A nanobody against a DUF6504 domain-containing protein

The surface this nanobody covers is a stretch of β-strands and their connecting loops, where exposed leucines and aromatic rings lie among acidic and small polar side chains. It belongs to a DUF6504 domain-containing protein from a Bacillota bacterium. All structures and binding effects here are computed, and none has been measured.

Target sequence: MKLLEQKVQVVACFDGANVRPLEFSWRGRRWPVQKVVRTWQQFALLEEQVQVFLVETGSRLAQLSYFPQSGWWQLDKM

Starting nanobody: QVQLVESGGGLVQAGGSLRLSCAASGSGYRILSIGWYRQAPGKQRELVAVITLLGGTKYADSVEGRSTISSDNAKNTVYLQLSSLKPEDTAVYYCNANAQRRYDDDDEYDYWGQGTQVTVSS

Predicted starting complex, target first:
């Protein structure tokens, strides 16, 4: 996977404090989340712990990070 | 927007230690880095230390081995611990945040605190 660290728009489902990404928009395309392979929490500077998702989208893997305090999503790698 | 308030400066004898604090506040932003800079009279502002979004740190050569930058996310505060202080460390220390606003796709902004004076006596 290539390091990207780019802000992206994500369609997500929120169930209380739990969040699940469903689709992200990148390079003018919509990328469906077909499977969440792994999820974990990670340190981020001056933020509540960031929720990270390793996802399958088509035949590729992507890593997405959700920043709960700011409401922000980042495409970390693809 | 991000607001930064420095504290912890003061007068200290050479060989002493200080911990500077940078309290960050505001909403609708993502901080990419927090850095400490200093400016002595008649000199250019110089980087002292920086901590990045994922916890990476970098130090200026002049303070490497005797400074530590860290964060306490619960307090929204970044610390700069200075030890083995020398008269040449005398300066105004400024906190800087490089941040993106929630609704700006590509723009980064720098925010600065007012500064805190550190004076090291011989």
């Amino acid at each position: 996977m290539k390091l990207l660290e780019q802000k992206v728009q994500v369609v997500a489902c929120f169930d209380g404090a739990n969040v699940r990404p469903l689709e992200f928009s990148w390079r003018g395309r919509r990328w469906p989340v077909q499977k969440v392979v792994r999820t974990w929490q990670q340190f981020a500077l001056l933020e509540e712990q960031v929720q990270v998702f390793l996802v399958e989208t088509g035949s590729r893997l992507a890593q997405l990070s959700y920043f709960p305090q700011s409401g922000w999503w980042q495409l970390d790698k693809m | 927007q991000v607001q930064l308030v420095e504290s912890g400066g003061g007068l200290v004898q050479a060989g002493g230690s200080l911990r500077l604090s940078c309290a960050a506040s505001g909403s609708g932003y993502r901080i990419l880095s927090i850095g400490w800079y200093r400016q002595a009279p008649g000199k250019q502002r110089e980087l002292v230390a920086v901590i990045t979004l994922l916890g990476g740190t970098k130090y200026a050569d002049s303070v490497e081995g005797r400074s530590t930058i860290s964060s306490d996310n619960a307090k929204n505060t970044v610390y700069l611990q200075l030890s083995s202080l020398k008269p040449e460390d005398t300066a105004v220390y400024y906190c800087n945040a490089n941040a993106q606003r929630r609704y700006d796709d590509d723009d980064e902004y720098d925010y600065w605190g007012q500064g805190t004076q550190v004076t090291v006596s011989s």

Numbering runs sequentially along each chain, with no antibody scheme, and substitutions are always in the binder. At the start, R30 in CDR1 lies against the target's F67 and W72, and I34 against its L45 and L46. In CDR2, L53 touches target F67 and makes a main-chain hydrogen bond with target L45. Framework N73 hydrogen-bonds to the target backbone at A44, L46 and E47, while R102 in CDR3 rests on target S70. Each variant is built on the best design so far and compared with it.

We begin with L53I, Y103R and D110S. L53 holds the target's L45 and F67, while in CDR3 Y103 grazes target K7 and D110 has no lasting partner. The predicted verdict is unfavorable. The variant cannot be placed reliably on the target, so no single substitution can be blamed.

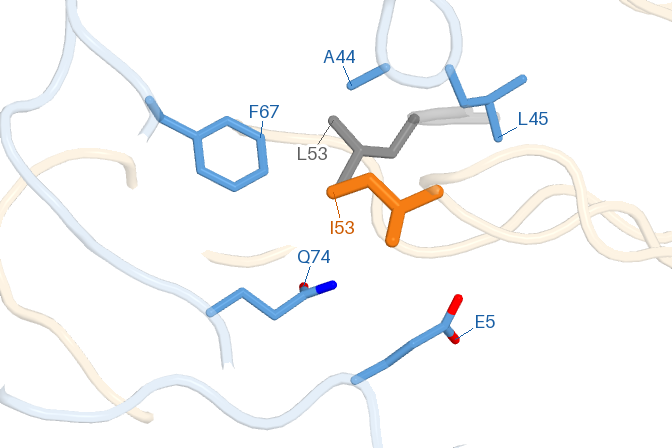
L53I near target A44, L45 and F67, with the old side chain gray, the new one orange and target residues blue. Only one of the repeated predictions is pictured each time, with dashes for its possible hydrogen bonds; the text counts only contacts that most of the models share.

L53E changes only that leucine beside target F67. This variant shows reduced predicted binding and no dependable binding mode. A carboxylate probably pays too much to shed its water against an aromatic ring.

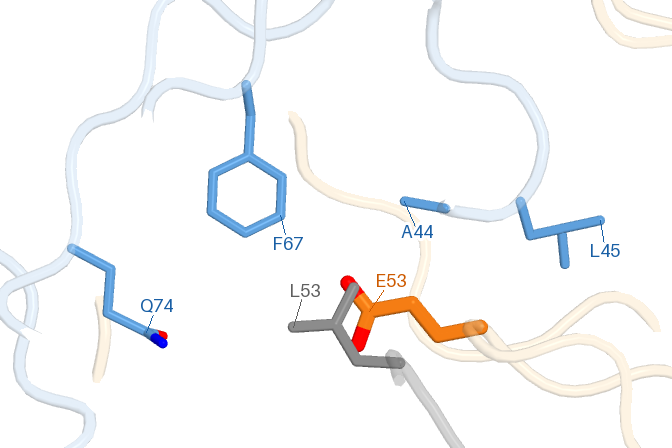
L53E near target A44, L45, F67 and Q74.

Next come I34Y, R101V, R102Q and D105Y. I34 covers the target's L45 and L46, R102 meets its S70, D105 brushes its K7, and R101 is free. Binding is expected to decrease. With the placement uncertain, the contacts offer no explanation.

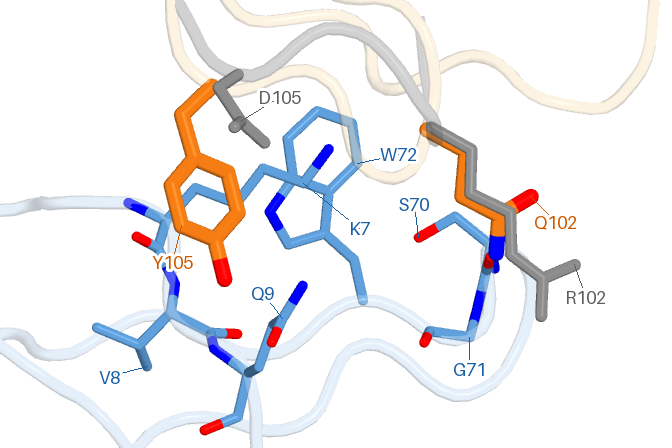
R102Q and D105Y laid onto the earlier pose, near target K7, S70 and W72.

I34R, T52V and L53F replace residues around target L45, which I34 and L53 engage and T52 only skims. Together they are predicted to make the nanobody bind worse, and it finds no convincing position. Charge at 34 or bulk at 53 could be responsible.

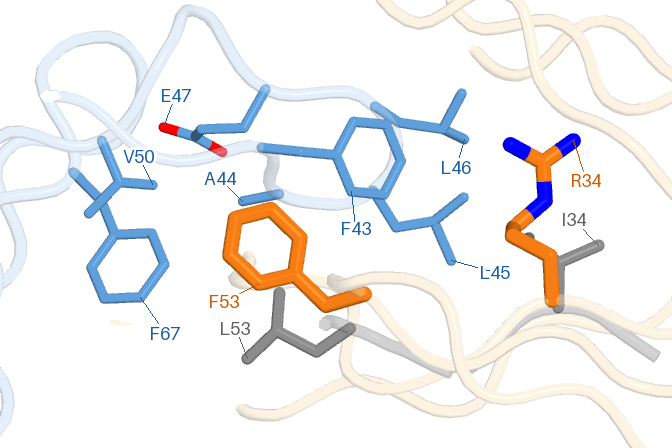
L53F and I34R laid onto the earlier pose, near target L45, L46 and F67.

L54F, Q100P and R101D alter more peripheral residues. L54 lightly touches the target's Q42 and F43, Q100 its W72, and R101 nothing consistently. The modelled grip is about the same, but the pose is unreliable, so this is weak evidence of tolerance. The starting design stays.

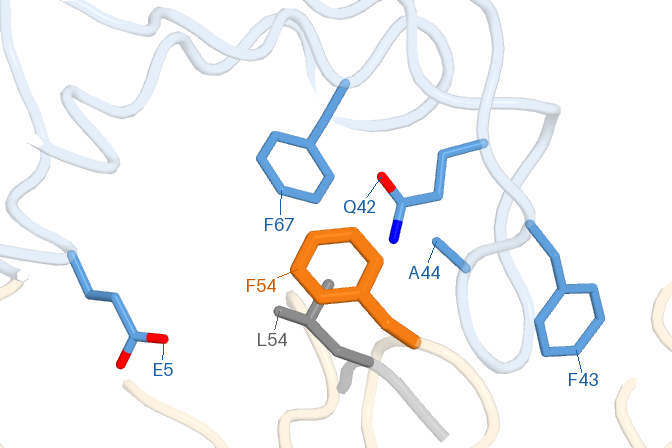
L54F near target Q42, F43 and F67.

T52R, R101L and Y103F replace the threonine skimming target L45, the unengaged arginine and the tyrosine grazing target K7. The prediction is a wash, and they are not kept. R52 forms a salt bridge with target E5, and binder L53 and L54 settle against target A44 and D76, respectively. L101 stays free and F103 just reaches target S70. The contacts do not explain why the new ion pair brings no net gain.

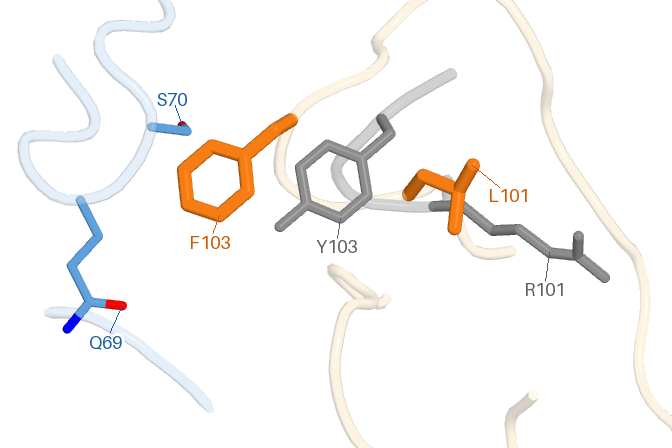
Y103F and R101L near target Q69 and S70, with the old binder laid onto the new pose.

I34R now appears alone, replacing the isoleucine on the target's L45 and L46. The computed verdict is unfavorable, with no trustworthy pose. Those leucines offer nothing to compensate a charge, which may also account for part of the earlier loss involving I34R.

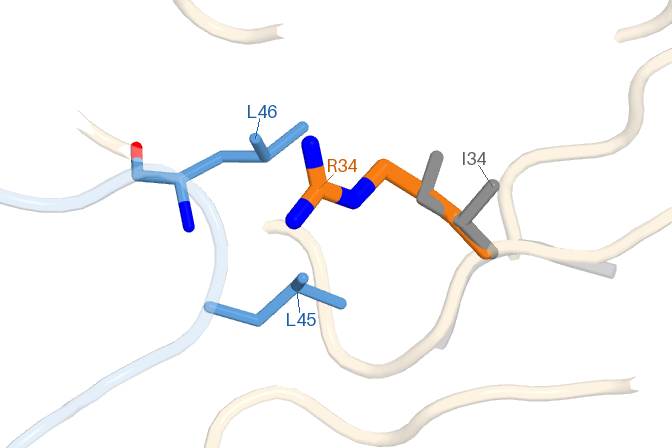
I34R laid onto the earlier pose, near target L45 and L46.

T52R and L53I return alongside Q100A and R102H. The old CDR2 residues sit at target L45 and F67, Q100 brushes target W72, and R102 rests on target S70. This variant shows improved predicted binding and becomes the best design so far. R52 again pairs with target E5, I53 preserves the leucine's contacts, and L54 gains target D76. A100 and H102 make only glancing contact. The salt bridge may help, but both CDR2 substitutions have appeared before without a gain, so the credit belongs to the combination.

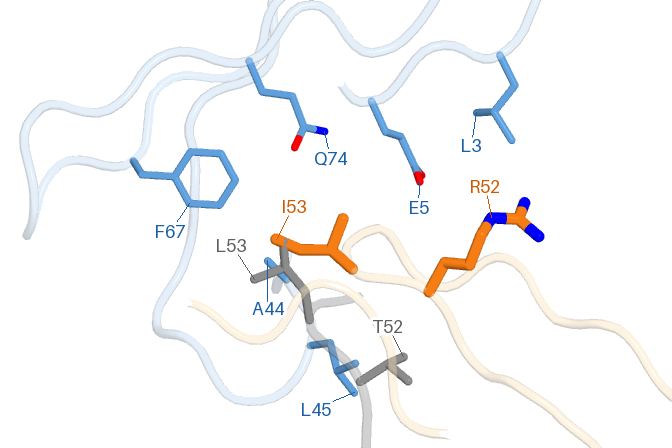
L53I and T52R near target E5, L45 and F67.

L54K, H102R and D105P replace the leucine against target D76 and the CDR3 residues skimming target K7. Binding is expected to fall sharply. Lysine might seem a natural partner for aspartate, but no reliable complex emerges to support that pairing or identify the cause.

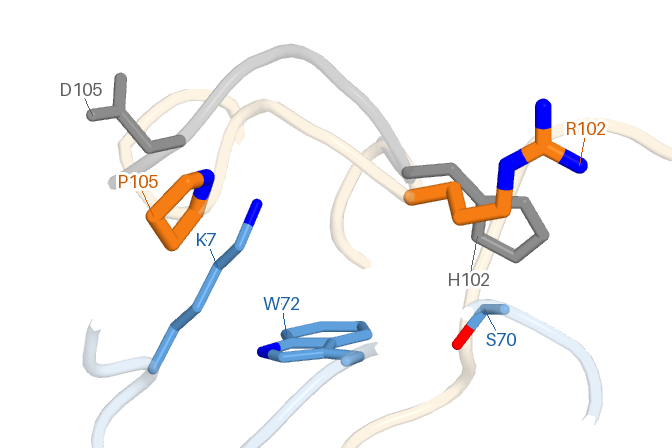
H102R and D105P laid onto the earlier pose, near target K7, S70 and W72.

R30W, I31Y, R52N and L54H span CDR1 and CDR2. R30 now pairs with the target's E47, hydrogen-bonds to its S70 and lies on its F67 and W72. I31 grazes target L45 and L46, R52 pairs with target E5, and L54 meets target D76. The nanobody is predicted to bind far worse and has no settled position. Losing the salt bridges while adding bulky rings may be too much at once.

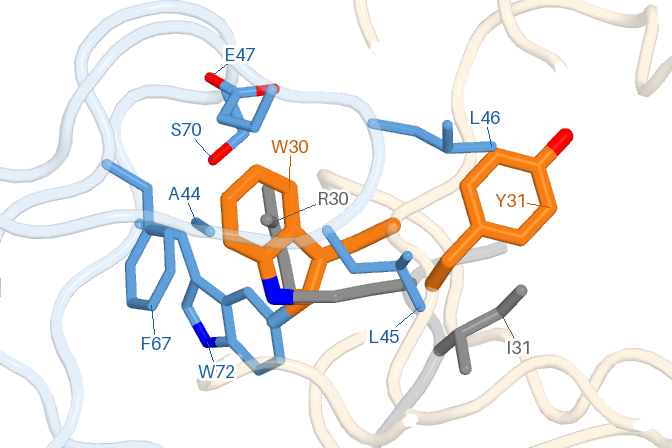
R30W and I31Y near target L46, E47, F67 and W72.

Next are S33H, I34K, L54R and D105S. S33 brushes target L45, I34 covers target L45 and L46, L54 meets target D76, and D105 skims target K7. The modelled grip is far weaker, and the placement uncertain. Charge at 34 is again a suspect, though not the only one.

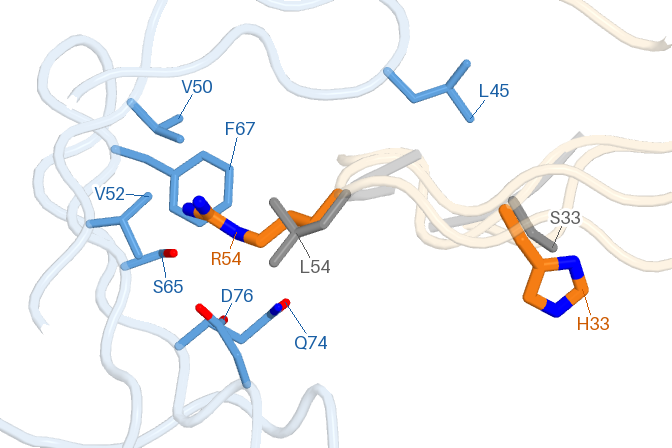
L54R and S33H laid onto the earlier pose, near target L45, F67 and D76.

A100Y enlarges a CDR3 residue that only just reaches target W72. It is predicted to be a wash, so alanine stays. The tyrosine lies against the target's K7 and W72, and binder Y103 gains a backbone hydrogen bond to K7. Extra contact here apparently earns little.

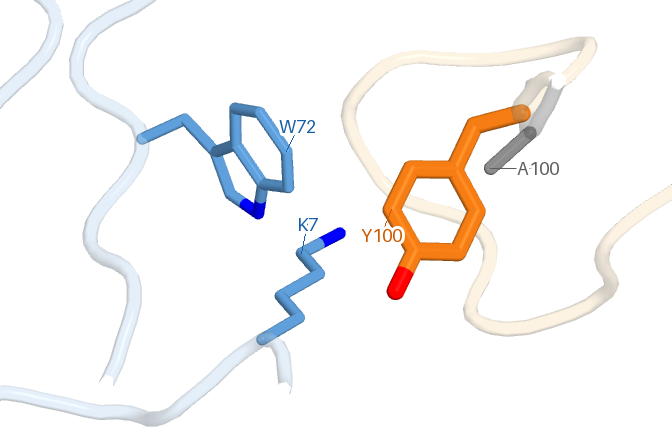
A100Y near target K7 and W72.

R30L replaces the arginine that lies across the target's F67 and W72 and bonds to its E47 and S70. The predicted verdict is strongly favorable, making this the best design so far. Leucine gives up those polar bonds, keeps the rings and adds target E48. Binder A100 closes onto target W72, and Y103 gains backbone hydrogen bonds with target K7 and S70, while I34 loses target L45 and N73 its bond to target E47. A compact nonpolar side chain probably covers the rings at less cost than a charged one, and may let CDR3 seat more closely.

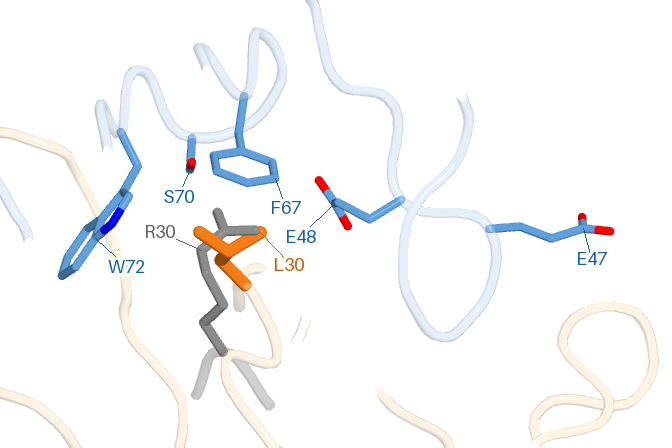
R30L near target E47, E48, F67 and W72.

G56S, N98K and Y103G follow. G56 in CDR2 and N98 in CDR3 have no steady partners, while Y103 bonds to the target's K7 and S70 and touches its G71. This variant shows improved predicted binding and is carried forward. S56 hydrogen-bonds to target E5, K98 makes no lasting contact, and G103 keeps the main-chain bond to S70. Binder H102 now bonds to the backbone of target Q69 and L30 reaches S70, although the backbone bond between binder D105 and K7 is lost. The serine and a more pliable CDR3 could each contribute.

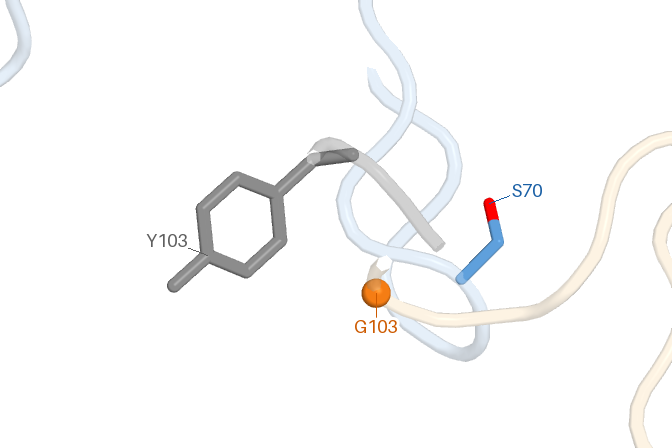
Y103G near target S70, with the old binder laid onto the new pose.

I31Y, L54Q and S56G replace residues that touch, respectively, the target's L46, its F67 and D76, and its E5. Binding is expected to drop steeply. Y31 spans target L45 and L46, and Q54 hydrogen-bonds to target Q42, S65 and D76. However, G56 loses E5, R52 no longer lies snugly against it, and binder L30 shifts from target E48 to E47. The new hydrogen bonds seem a poor exchange for leucine on F67 and the hold on E5.

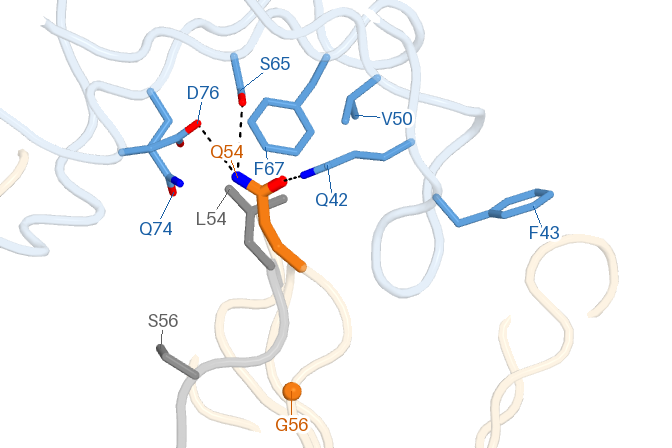
L54Q and S56G near target Q42, S65, F67 and D76.

I53Q, L54S, H102K and D105Q alter the aliphatic pair on target F67, the histidine on target Q69 and S70, and an aspartate brushing target W72. They are predicted to make the nanobody bind far worse. Q53 keeps the isoleucine's contacts, but S54 merely grazes target F43. K102 moves to W72, and Q105 meets W72 and target K7. Binder L30, I31 and L32 each lose contact area with the target. Poorer nonpolar cover of F67 and release of Q69 are plausible causes.

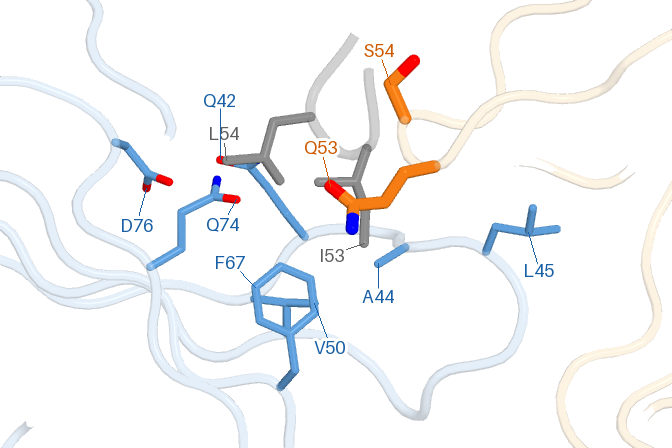
I53Q and L54S near target L45, F67 and D76.

L30R, R52T, K58D and H102R restore three starting residues and reverse the charge of an unengaged CDR2 lysine. L30 covers the target's aromatic patch, R52 pairs with its E5, and H102 holds its Q69 and S70. The modelled grip is far weaker, with no credible pose. That fits the benefit of R30L alone, though the other substitutions may add to the loss.

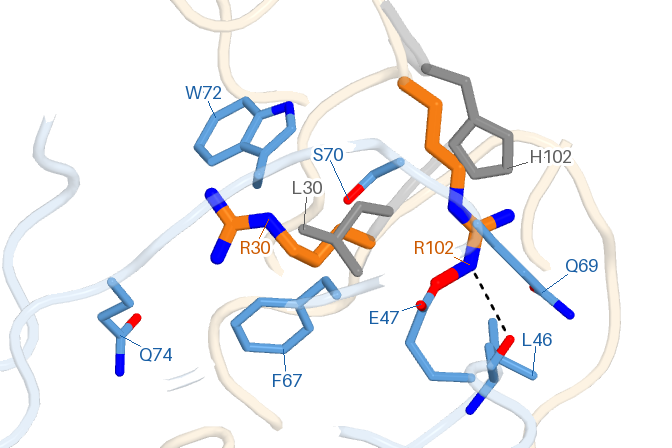
H102R and L30R near target E47, F67, Q69 and W72.

The best design overall carries R30L, T52R, L53I, G56S, N98K, Q100A, R102H and Y103G. It is predicted to bind far better than the start, with a confidently modelled interface.

Final nanobody: QVQLVESGGGLVQAGGSLRLSCAASGSGYLILSIGWYRQAPGKQRELVAVIRILGSTKYADSVEGRSTISSDNAKNTVYLQLSSLKPEDTAVYYCNAKAARHGDDDDEYDYWGQGTQVTVSS

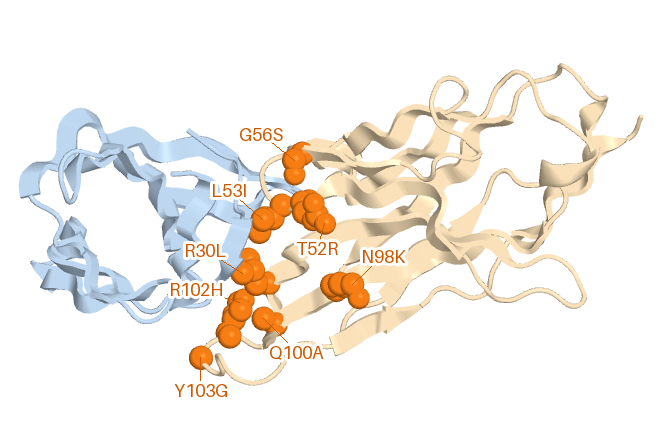
The final complex, with the target pale blue, the binder pale orange and side chains that differ from the start as orange spheres.

The predictions favor nonpolar cover for the target's F67 and W72. Leucine at binder position 30 has the clearest support, accompanied by L32 and A100 on W72 and aliphatic residues at 53 and 54 on F67. The target strand around L45 is held through its backbone by binder I53 and N73, with I31 against target L46. At the edges, the favored design meets target E5 with arginine at 52 and serine at 56, and the target's Q69 and S70 loop with histidine at 102 and the main chain of G103, although these were only tested in combinations.

The predictions argue against charge beside the hydrophobic patches, specifically arginine at binder 30 or 34 and glutamate at 53. Polar or charged replacements for binder L54 appear only in variants predicted to bind far worse, always with other substitutions. Added contacts are not enough in themselves, since tyrosine at 100 brings no predicted gain, while giving up a salt bridge at 30 brings a large one.